Tuning a nanobody against a Methanobrevibacter PIN domain protein

The target, a PIN domain-containing protein from Methanobrevibacter: MIFLDTSYIIGLIIKNDRYCNISNDIKSNLKNEAKITNITVLIEVLNSLNKYNFHGDVGELVKYLLSCNIFHFLTFDDYQIAINLFKYYDGGINFSDCTILESMQKHGITRIASFDSDFDKIRGIQRIGGV

The starting nanobody: QVQLQESGGGLVQPGGSLRLSCIASGRTSSIRSIGWFRQVPGKERTFVSGINWSSGSTYYVNSVKGRFTISRDRAKNTVYLQMNSLKPEDTAVYYCAAYLKDSKKNYWGQGTQVTVSS

The two are predicted to dock like this:
Amino acid sequence: MIFLDTSYIIGLIIKNDRYCNISNDIKSNLKNEAKITNITVLIEVLNSLNKYNFHGDVGELVKYLLSCNIFHFLTFDDYQIAINLFKYYDGGINFSDCTILESMQKHGITRIASFDSDFDKIRGIQRIGGV
Amino acid sequence: QVQLQESGGGLVQPGGSLRLSCIASGRTSSIRSIGWFRQVPGKERTFVSGINWSSGSTYYVNSVKGRFTISRDRAKNTVYLQMNSLKPEDTAVYYCAAYLKDSKKNYWGQGTQVTVSS
């Protein structure tokens, strides 16, 4: 099972994004693998559409994200754990990424589709991001 | 570089106490936070408690609040974890970690085993 990060999803849905080709290559390699994402990724993807030339159907995009094998709606306790990580890192890892780390930990996920190389600095995580 | 060495682990009965120590050495002036993580077999390390190195502010996961106390001795570059009212679910390898915000690097000790047998 693999966690789908915001940068990967943007590469799939924005045709002129610099990661478009890499995201589509990763998608082909993941066609039979179970997928997880979280509410933070949904918020970030939808909020970023203002600055991208998104031509697709917003309703279908939401349906795609919510149809992951796991869609993690973080509970109050999940957010408390993410806040503790954010405090430990003293903001060096942004809060969105702290929620992703909590989602991955809670579900036993070690693989992430992402173009954020900061995940390479985190023990126990394998980033799938191409070159 | 920062090196960390934990001590104070062991075998204890439920309701007992242990005190873990973590001595930091090397470029310790760059440390932003020191924390304790724990790991059970087959899972990744989970956050337990942390302390901001400059301010001394402390924070805990809910499952250990009121039972565990993190503290520091700045003169010795040492962080302590006082663990009281220990439960079998506290059984884990406890790792000390230091976060250097400027380099975005996390440094780890070798770990110390805590076993709470019922």
């Amino acid at each position: 099972m693999i966690f789908l990060d915001t940068s990967y999803i943007i590469g799939l849905i924005i045709k002129n994004d610099r990661y478009c080709n890499i995201s589509n290559d990763i998608k082909s390699n993941l066609k039979n693998e179970a997928k997880i994402t979280n509410i933070t990724v949904l918020i970030e993807v939808l909020n970023s559409l203002n600055k991208y030339n998104f031509h697709g159907d917003v309703g279908e995009l939401v349906k795609y994200l919510l149809s992951c094998n796991i869609f993690h709606f973080l509970t109050f306790d999940d957010y408390q754990i993410a806040i503790n990580l954010f405090k430990y890192y003293d903001g060096g890892i942004n809060f969105s990424d702290c929620t992703i780390l909590e989602s991955m930990q809670k579900h036993g996920i070690t693989r992430i589709a992402s173009f954020d190389s900061d995940f390479d600095k985190i023990r126990g995580i394998q980033r799938i991001g191409g070159v | 570089q920062v090196q960390l060495q934990e001590s104070g682990g062991g075998l204890v009965q439920p309701g007992g106490s242990l005190r873990l120590s973590c001595i930091a050495s090397g470029r310790t002036s760059s440390i932003r936070s020191i924390g304790w993580f724990r790991q059970v077999p087959g899972k990744e390390r989970t956050f337990v408690s942390g302390i901001n190195w400059s301010s001394g502010s402390t924070y805990y996961v809910n499952s250990v609040k009121g039972r565990f106390t993190i503290s520091r001795d700045r003169a010795k570059n040492t962080v302590y974890l006082q663990m009281n009212s220990l439960k079998p679910e506290d059984t884990a390898v406890y790792y000390c970690a230091a976060y250097l915000k400027d380099s975005k690097k996390n440094y780890w000790g070798q770990g110390t085993q805590v076993t709470v047998s019922s």

The site is a largely helical patch around target Asn84, Lys87, Tyr88 and Tyr89, with Asp90 in the adjoining loop and Asp118, Lys121 and Arg123 nearby. The nanobody meets it with its framework and its three variable loops, CDR1 to CDR3. Numbering is sequential along each chain and follows no antibody scheme. All structures and changes in binding are computed, and none has been confirmed by measurement.

Every mutation is in the binder. Each candidate is made from the best design so far, initially the starting nanobody.

Following Ser33Asp, Tyr59Glu and Ser103Asp, how does predicted binding compare with the start? It is far worse. Originally, binder Ser33 hydrogen-bonds to the backbone of target Tyr88, and binder Tyr59 rests against target Lys87 and Tyr88. The candidate cannot be placed reliably, so its contacts are unknown. Losing a ring and adding negative charge near target Asp90 may both hurt.

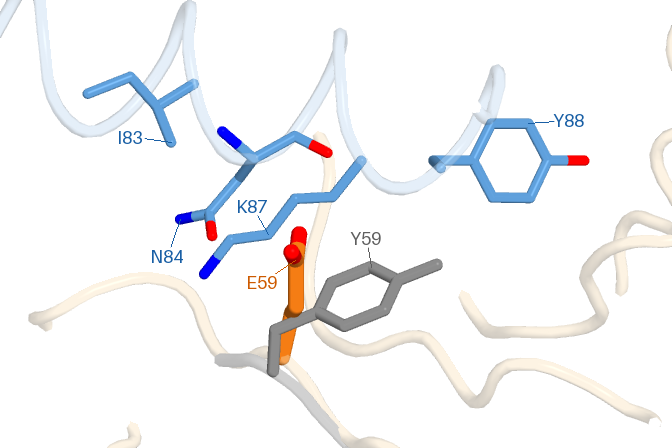
Tyr59Glu laid onto the earlier pose, with the old side chain gray, the new one orange and target Asn84, Lys87 and Tyr88 blue. The close-ups each come from a single predicted structure, whose polar contacts are dashed; the text follows the consensus of the predictions, so the two can differ.

Do Tyr59Trp and Tyr99Lys sacrifice binding strength? Yes, a large loss is predicted. Both binder tyrosines lie against target Tyr88, and the one at 99 also reaches target Tyr89. No dependable complex emerges without them. Tryptophan may be too bulky, or lysine a poor substitute for a flat ring.

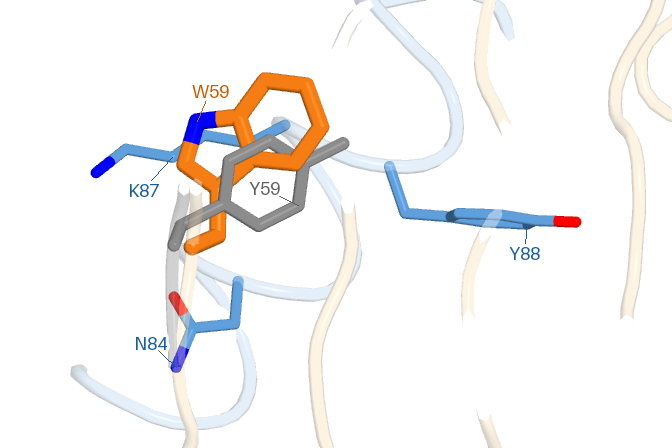
Tyr59Trp on the earlier pose, beside target Asn84, Lys87 and Tyr88.

Are Ser33Trp, Asn52Tyr and Tyr59Gln expected to increase affinity? No, a large decrease is expected. Big rings replace small side chains beside target Tyr88 and Asp90, while the ring against target Lys87 disappears. The new arrangement is uncertain, but crowding and lost packing are plausible causes.

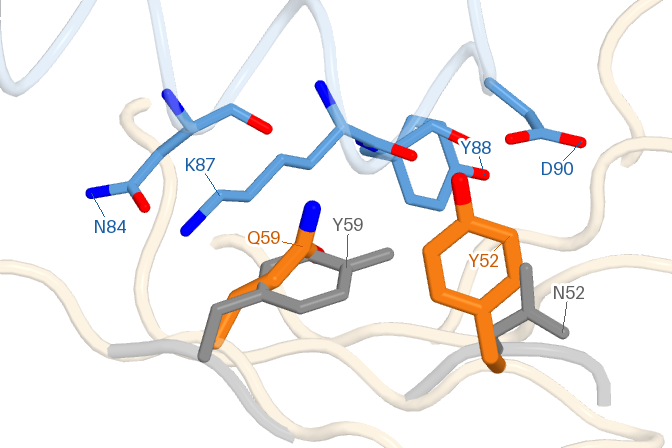
Tyr59Gln and Asn52Tyr on the earlier pose, with target Lys87, Tyr88 and Asp90.

With Ser55Gly, Lys104Gly and Asn106Tyr, how does the binder compare with the start? It is predicted to bind far worse, with no clear placement. Binder Ser55 has no lasting contact to lose, but the other mutations remove a salt bridge to target Asp118 and replace a hydrogen-bonding partner of target Tyr88. That makes CDR3 the likelier source of trouble.

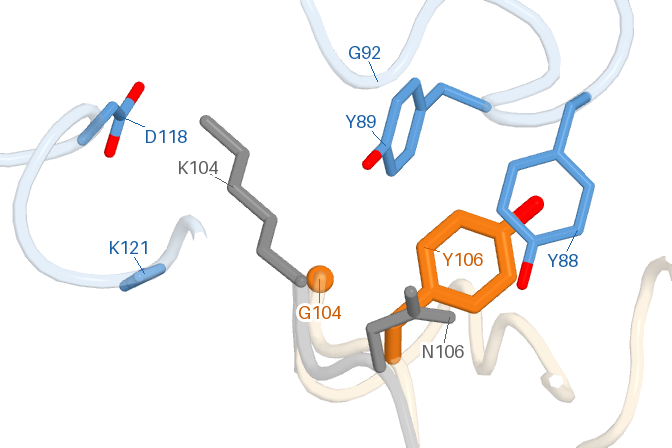
Asn106Tyr and Lys104Gly on the earlier pose, with target Tyr88, Asp118 and Lys121.

Do Asn52Phe and Ser54Asn cost binding strength? No, predicted strength improves. In CDR2, Asn52 only grazes target Asp90, whereas the new phenylalanine settles against target Lys87, whose long hydrocarbon stem can suit a ring. Binder Asn54 makes no lasting contact, so position 52 is the more likely contributor. Binder Ala97 also comes to rest on target Tyr88 as binder Ser33 loses its hold there. Both mutations are carried forward.

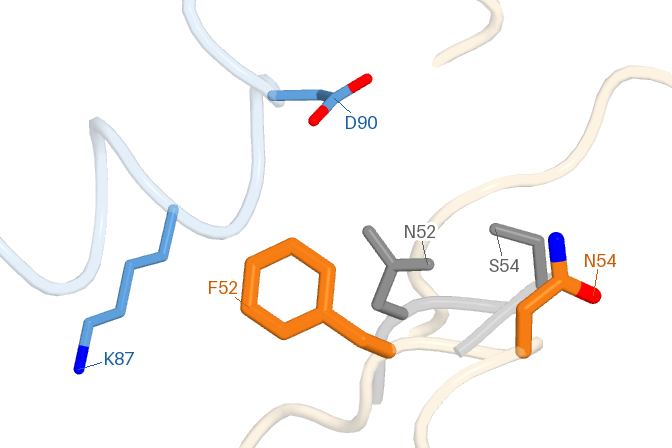
Asn52Phe and Ser54Asn, with target Lys87 and Asp90.

Should Ser33Thr, Phe52Leu, Ala97Pro and Tyr99Leu raise affinity? No, a steep fall is expected. The candidate gives up rings that lie against target Lys87, Tyr88 and Tyr89, and it yields no trustworthy complex. Proline, which lacks a backbone NH, may also distort the base of CDR3.

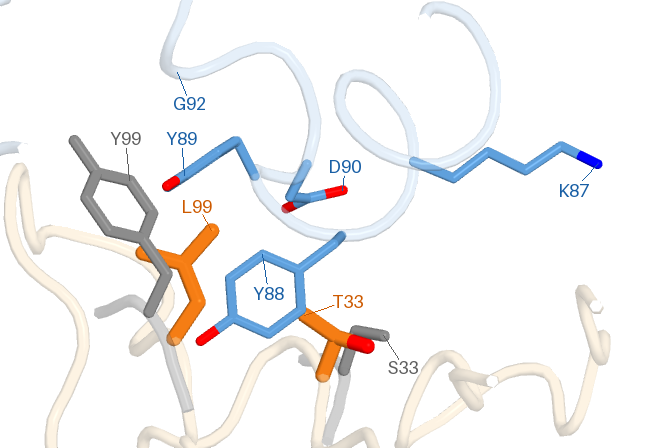
Tyr99Leu and Ser33Thr on the earlier pose, near target Lys87, Tyr88 and Tyr89.

After Ser33Trp and Ala97Leu, how does binding compare with the best design so far? It is predicted to be far weaker. Both original residues are small and sit beside target Tyr88, the alanine directly against it. Larger side chains may take up room that this ring needs, although there is no reliable structure to show it.

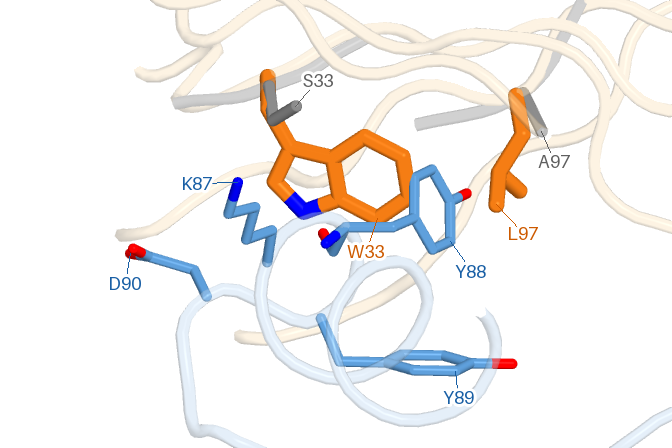
Ser33Trp and Ala97Leu on the earlier pose, around target Lys87, Tyr88 and Tyr89.

Is strength sacrificed by Arg32Gly, Ser33Thr, Phe52Lys and Tyr59Leu? Yes, the computed loss is large. Binder Gly32 loses arginine's salt bridge to target Asp90. Binder Leu59 still touches target Lys87 and Tyr88, but lacks tyrosine's contact with target Asn84 and its hydrogen bond to the target backbone. Binder Ala97 and Ala98 also let go of target Tyr88. In return, binder Lys52 and Lys101 form salt bridges to target Asp90, and binder Thr33 bonds to the backbone of target Tyr88. These new polar contacts apparently cannot make up for the lost fit.

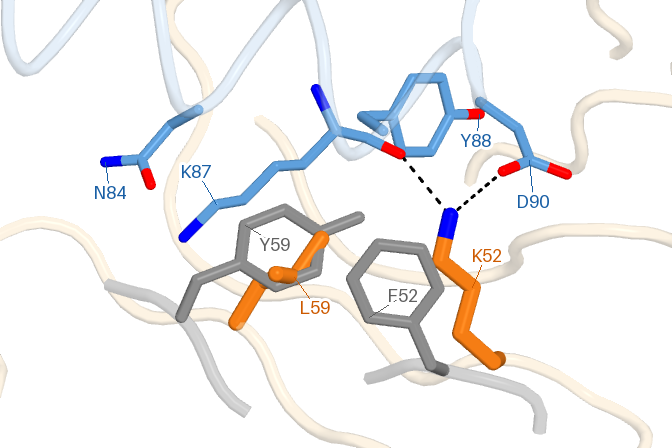
Tyr59Leu and Phe52Lys, with target Asn84, Lys87, Tyr88 and Asp90.

Are Arg32Lys and Ser33Asn expected to increase affinity? No, little change is expected. Binder Lys32 only brushes target Asp90, where arginine makes a salt bridge, while binder Asn33 turns a glancing contact into a hydrogen bond to the backbone of target Lys87. Loss and gain may cancel, and the candidate is not kept.

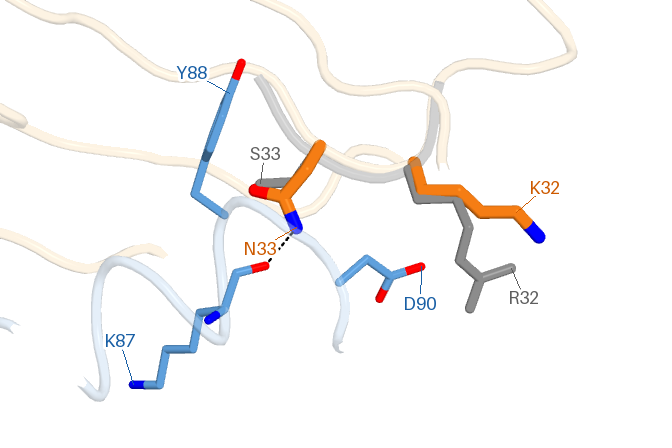
Ser33Asn and Arg32Lys, with target Lys87, Tyr88 and Asp90.

How does the binder fare with Ser33Tyr, Tyr59Gln, Ala98Gly and Tyr99Phe? Its modelled binding is far worse, and its position is unresolved. Beforehand, binder Tyr59 spans target Asn84, Lys87 and Tyr88, and the backbones of binder Ala98 and Tyr99 bond to that same target tyrosine. Glutamine may cover the patch poorly, and glycine may loosen CDR3.

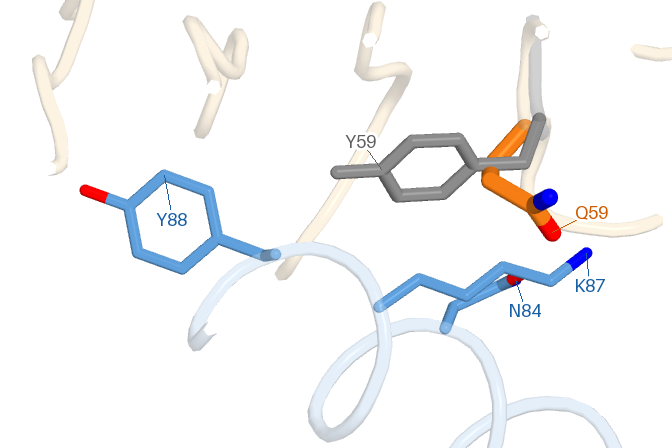
Tyr59Gln on the earlier pose, beside target Asn84, Lys87 and Tyr88.

Do Phe52Val, Tyr59Lys and Tyr99Asn give up binding strength? Yes, a great deal is predicted to go. Each removes a ring from the target stretch between Lys87 and Tyr89, and no convincing complex remains. Lost packing is a likely cause, perhaps with repulsion between the new lysine and target Lys87.

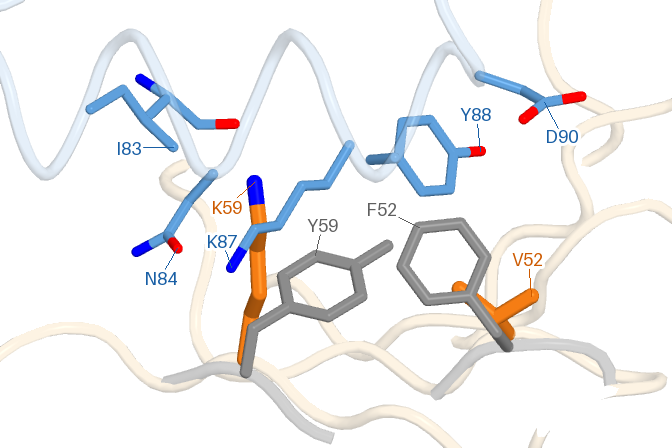
Tyr59Lys and Phe52Val on the earlier pose, with target Asn84, Lys87, Tyr88 and Asp90.

Is higher affinity expected from Gly35Ala, Ala97Pro and Lys101Leu? No, much lower affinity is expected. Binder Lys101 hydrogen-bonds to the backbone of target Asp90, which a leucine side chain cannot do. The other mutations alter small residues next to target Tyr88. With the new contacts unknown, any of them could be responsible.

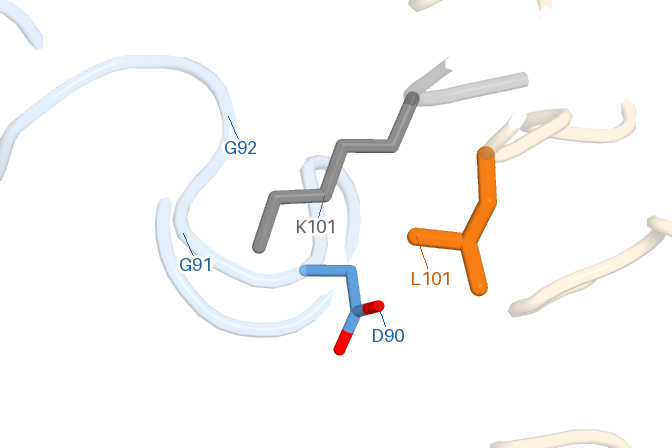
Lys101Leu on the earlier pose, beside target Asp90, Gly91 and Gly92.

Following Ser33Asn, Phe52Arg and Asn106Glu, how does the binder compare with the best design so far? It is predicted to bind better. Binder Asn33 bonds to the backbone of target Lys87 and leans on target Tyr88, both of which serine only skims. Binder Arg52 trades packing against target Lys87 for a salt bridge to target Asp90. Binder Glu106 keeps the hydrogen bond to target Tyr88, though not the packing. The new polar pairings plausibly help, but none is tested alone. All three mutations are carried forward.

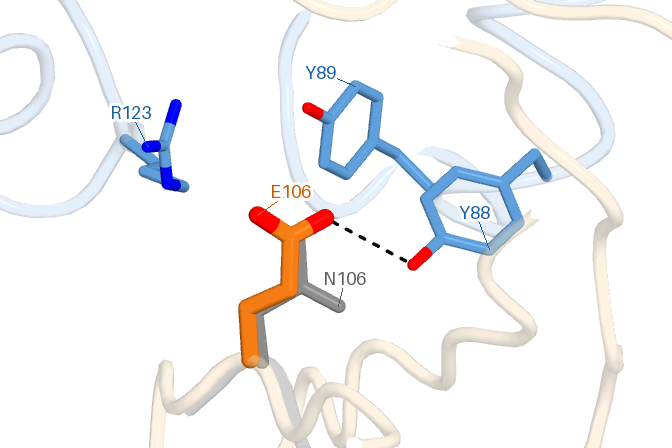
Asn106Glu, with target Tyr88, Tyr89 and Arg123.

Do Ala97Ile and Lys104Val sacrifice strength? Yes, predicted strength drops sharply, leaving no settled complex. Branched isoleucine may not fit where alanine meets target Tyr88. Binder Lys104 now lies against target Lys121, so valine removes a like-charge pairing, but any relief seems to be outweighed.

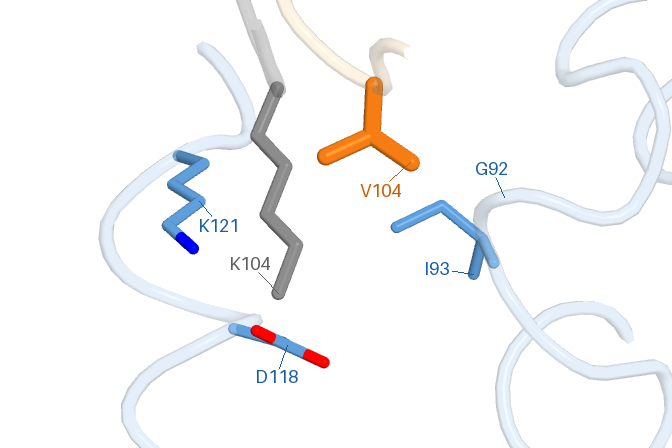
Lys104Val on the earlier pose, near target Ile93, Asp118 and Lys121.

Should Asn33Arg and Lys104Asn increase affinity? No, a large decrease is expected. Arginine may be too long to reproduce asparagine's bond to the backbone of target Lys87, and the shorter residue at 104 may fall short of target Lys121. The modelled placement is too uncertain to check either idea.

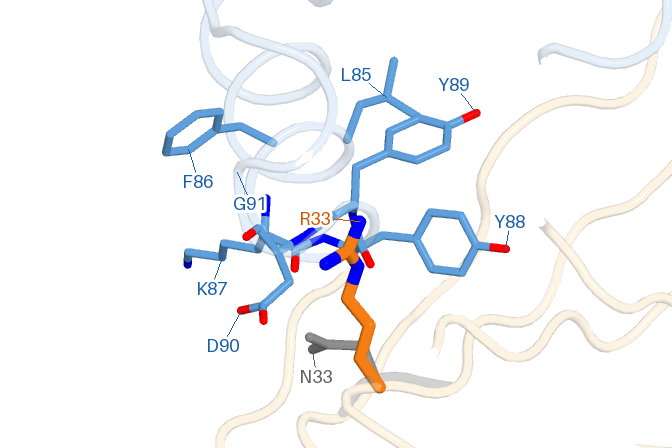
Asn33Arg on the earlier pose, near target Lys87, Tyr88 and Asp90.

With Ala98Asp, Lys104Gln and Glu106Asp, how does predicted binding compare? It is far worse than in the best design so far, and the new contacts cannot be read. Binder Ala98 bonds to target Tyr88 through its backbone, and binder Glu106 through its side chain. Aspartate may bring an awkward charge to the first position and too little reach to the second.

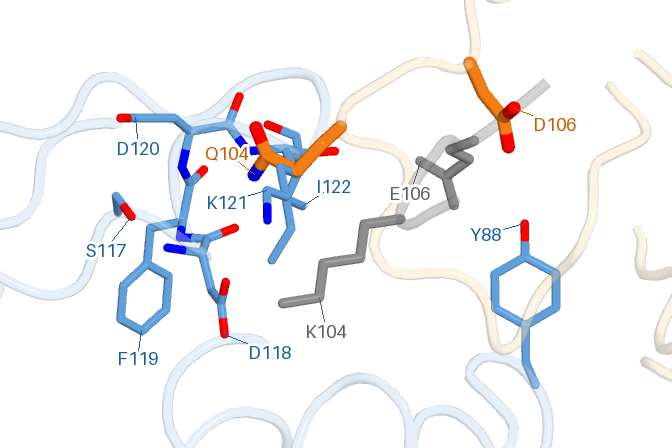
Glu106Asp and Lys104Gln on the earlier pose, with target Tyr88, Asp118 and Lys121.

Do Arg32Lys, Ser57Asp, Leu100Ser and Ser103Leu cost binding strength? No, computed strength improves. Binder Lys32 stays against target Asp90 without arginine's salt bridge, and binder Asp57 newly grazes target Lys87, whose charge it complements. Positions 100 and 103 have no lasting target contact before or after. Binder Glu106 shifts its hydrogen bond from target Tyr88 to the backbone of target Arg123 and rests on target Ile122. These contacts do not clearly explain the gain. All four mutations are kept.

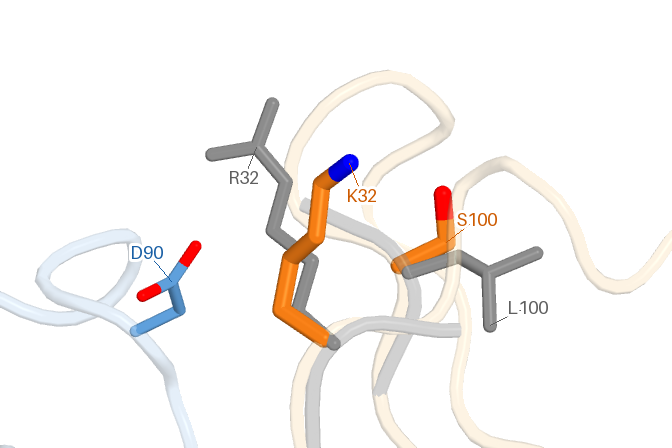
Arg32Lys and Leu100Ser, with target Asp90.

Are Gly35Ser and Arg52His expected to raise affinity? No, a large drop is expected. Histidine, shorter and mostly neutral, loses arginine's salt bridge to target Asp90. Binder Ser35 presses on target Tyr88, which glycine hardly reaches. Binder Ala97 and Glu106 regain contact with that tyrosine, but binder Phe47 and Tyr59 stop packing against it, suggesting that even a small addition can disturb its seating.

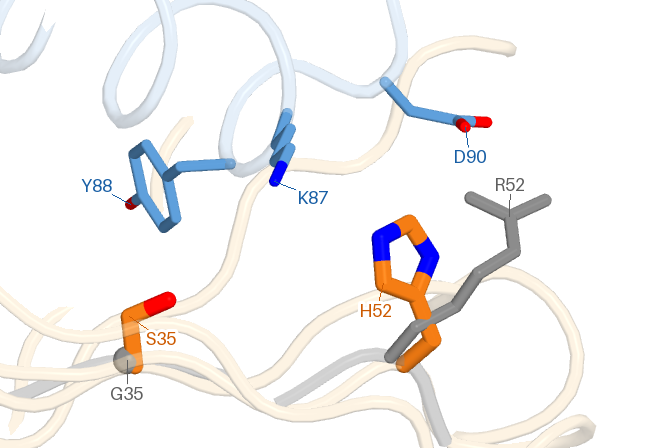
Gly35Ser and Arg52His, with target Lys87, Tyr88 and Asp90.

The best design overall differs from the start by Arg32Lys, Ser33Asn, Asn52Arg, Ser54Asn, Ser57Asp, Leu100Ser, Ser103Leu and Asn106Glu. It is predicted to bind far better than the starting nanobody, and its interface is modelled with confidence.

Its sequence: QVQLQESGGGLVQPGGSLRLSCIASGRTSSIKNIGWFRQVPGKERTFVSGIRWNSGDTYYVNSVKGRFTISRDRAKNTVYLQMNSLKPEDTAVYYCAAYSKDLKKEYWGQGTQVTVSS

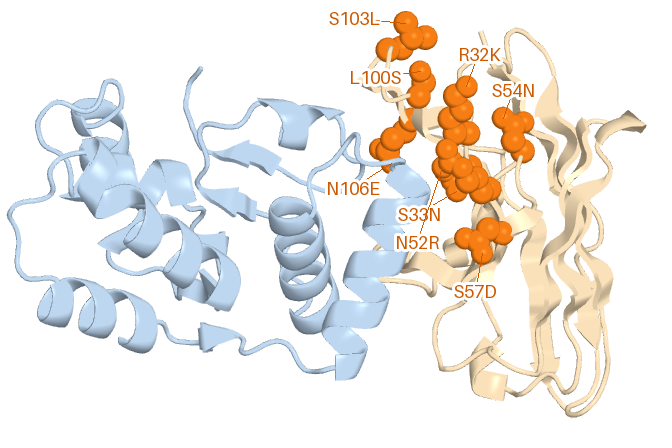
The whole final complex, with the target pale blue, the binder pale orange and side chains that differ from the start as orange spheres.

The predictions favor a binder that encloses target Tyr88 with aromatic side chains: framework Phe37 and Phe47, Tyr59 in CDR2 and Tyr99 in CDR3. They also favor keeping binder Gly35, Ala97 and Ala98, probably because these leave room for the target ring. Around this core, they favor asparagine at binder position 33 to bond with the target backbone, and Arg52 and Lys101 in the binder to pair with target Asp90. Further along, binder Lys104 pairs with target Asp118, and binder Glu106 reaches the backbone of target Arg123.

The changes to avoid in the binder are replacing Tyr59, Tyr99 or Lys104, enlarging positions 35 or 97, and putting a bulky residue at 33. Every candidate with such a change is predicted to bind far worse, although each carries other mutations too, so the advice rests on recurring patterns and not on isolated tests.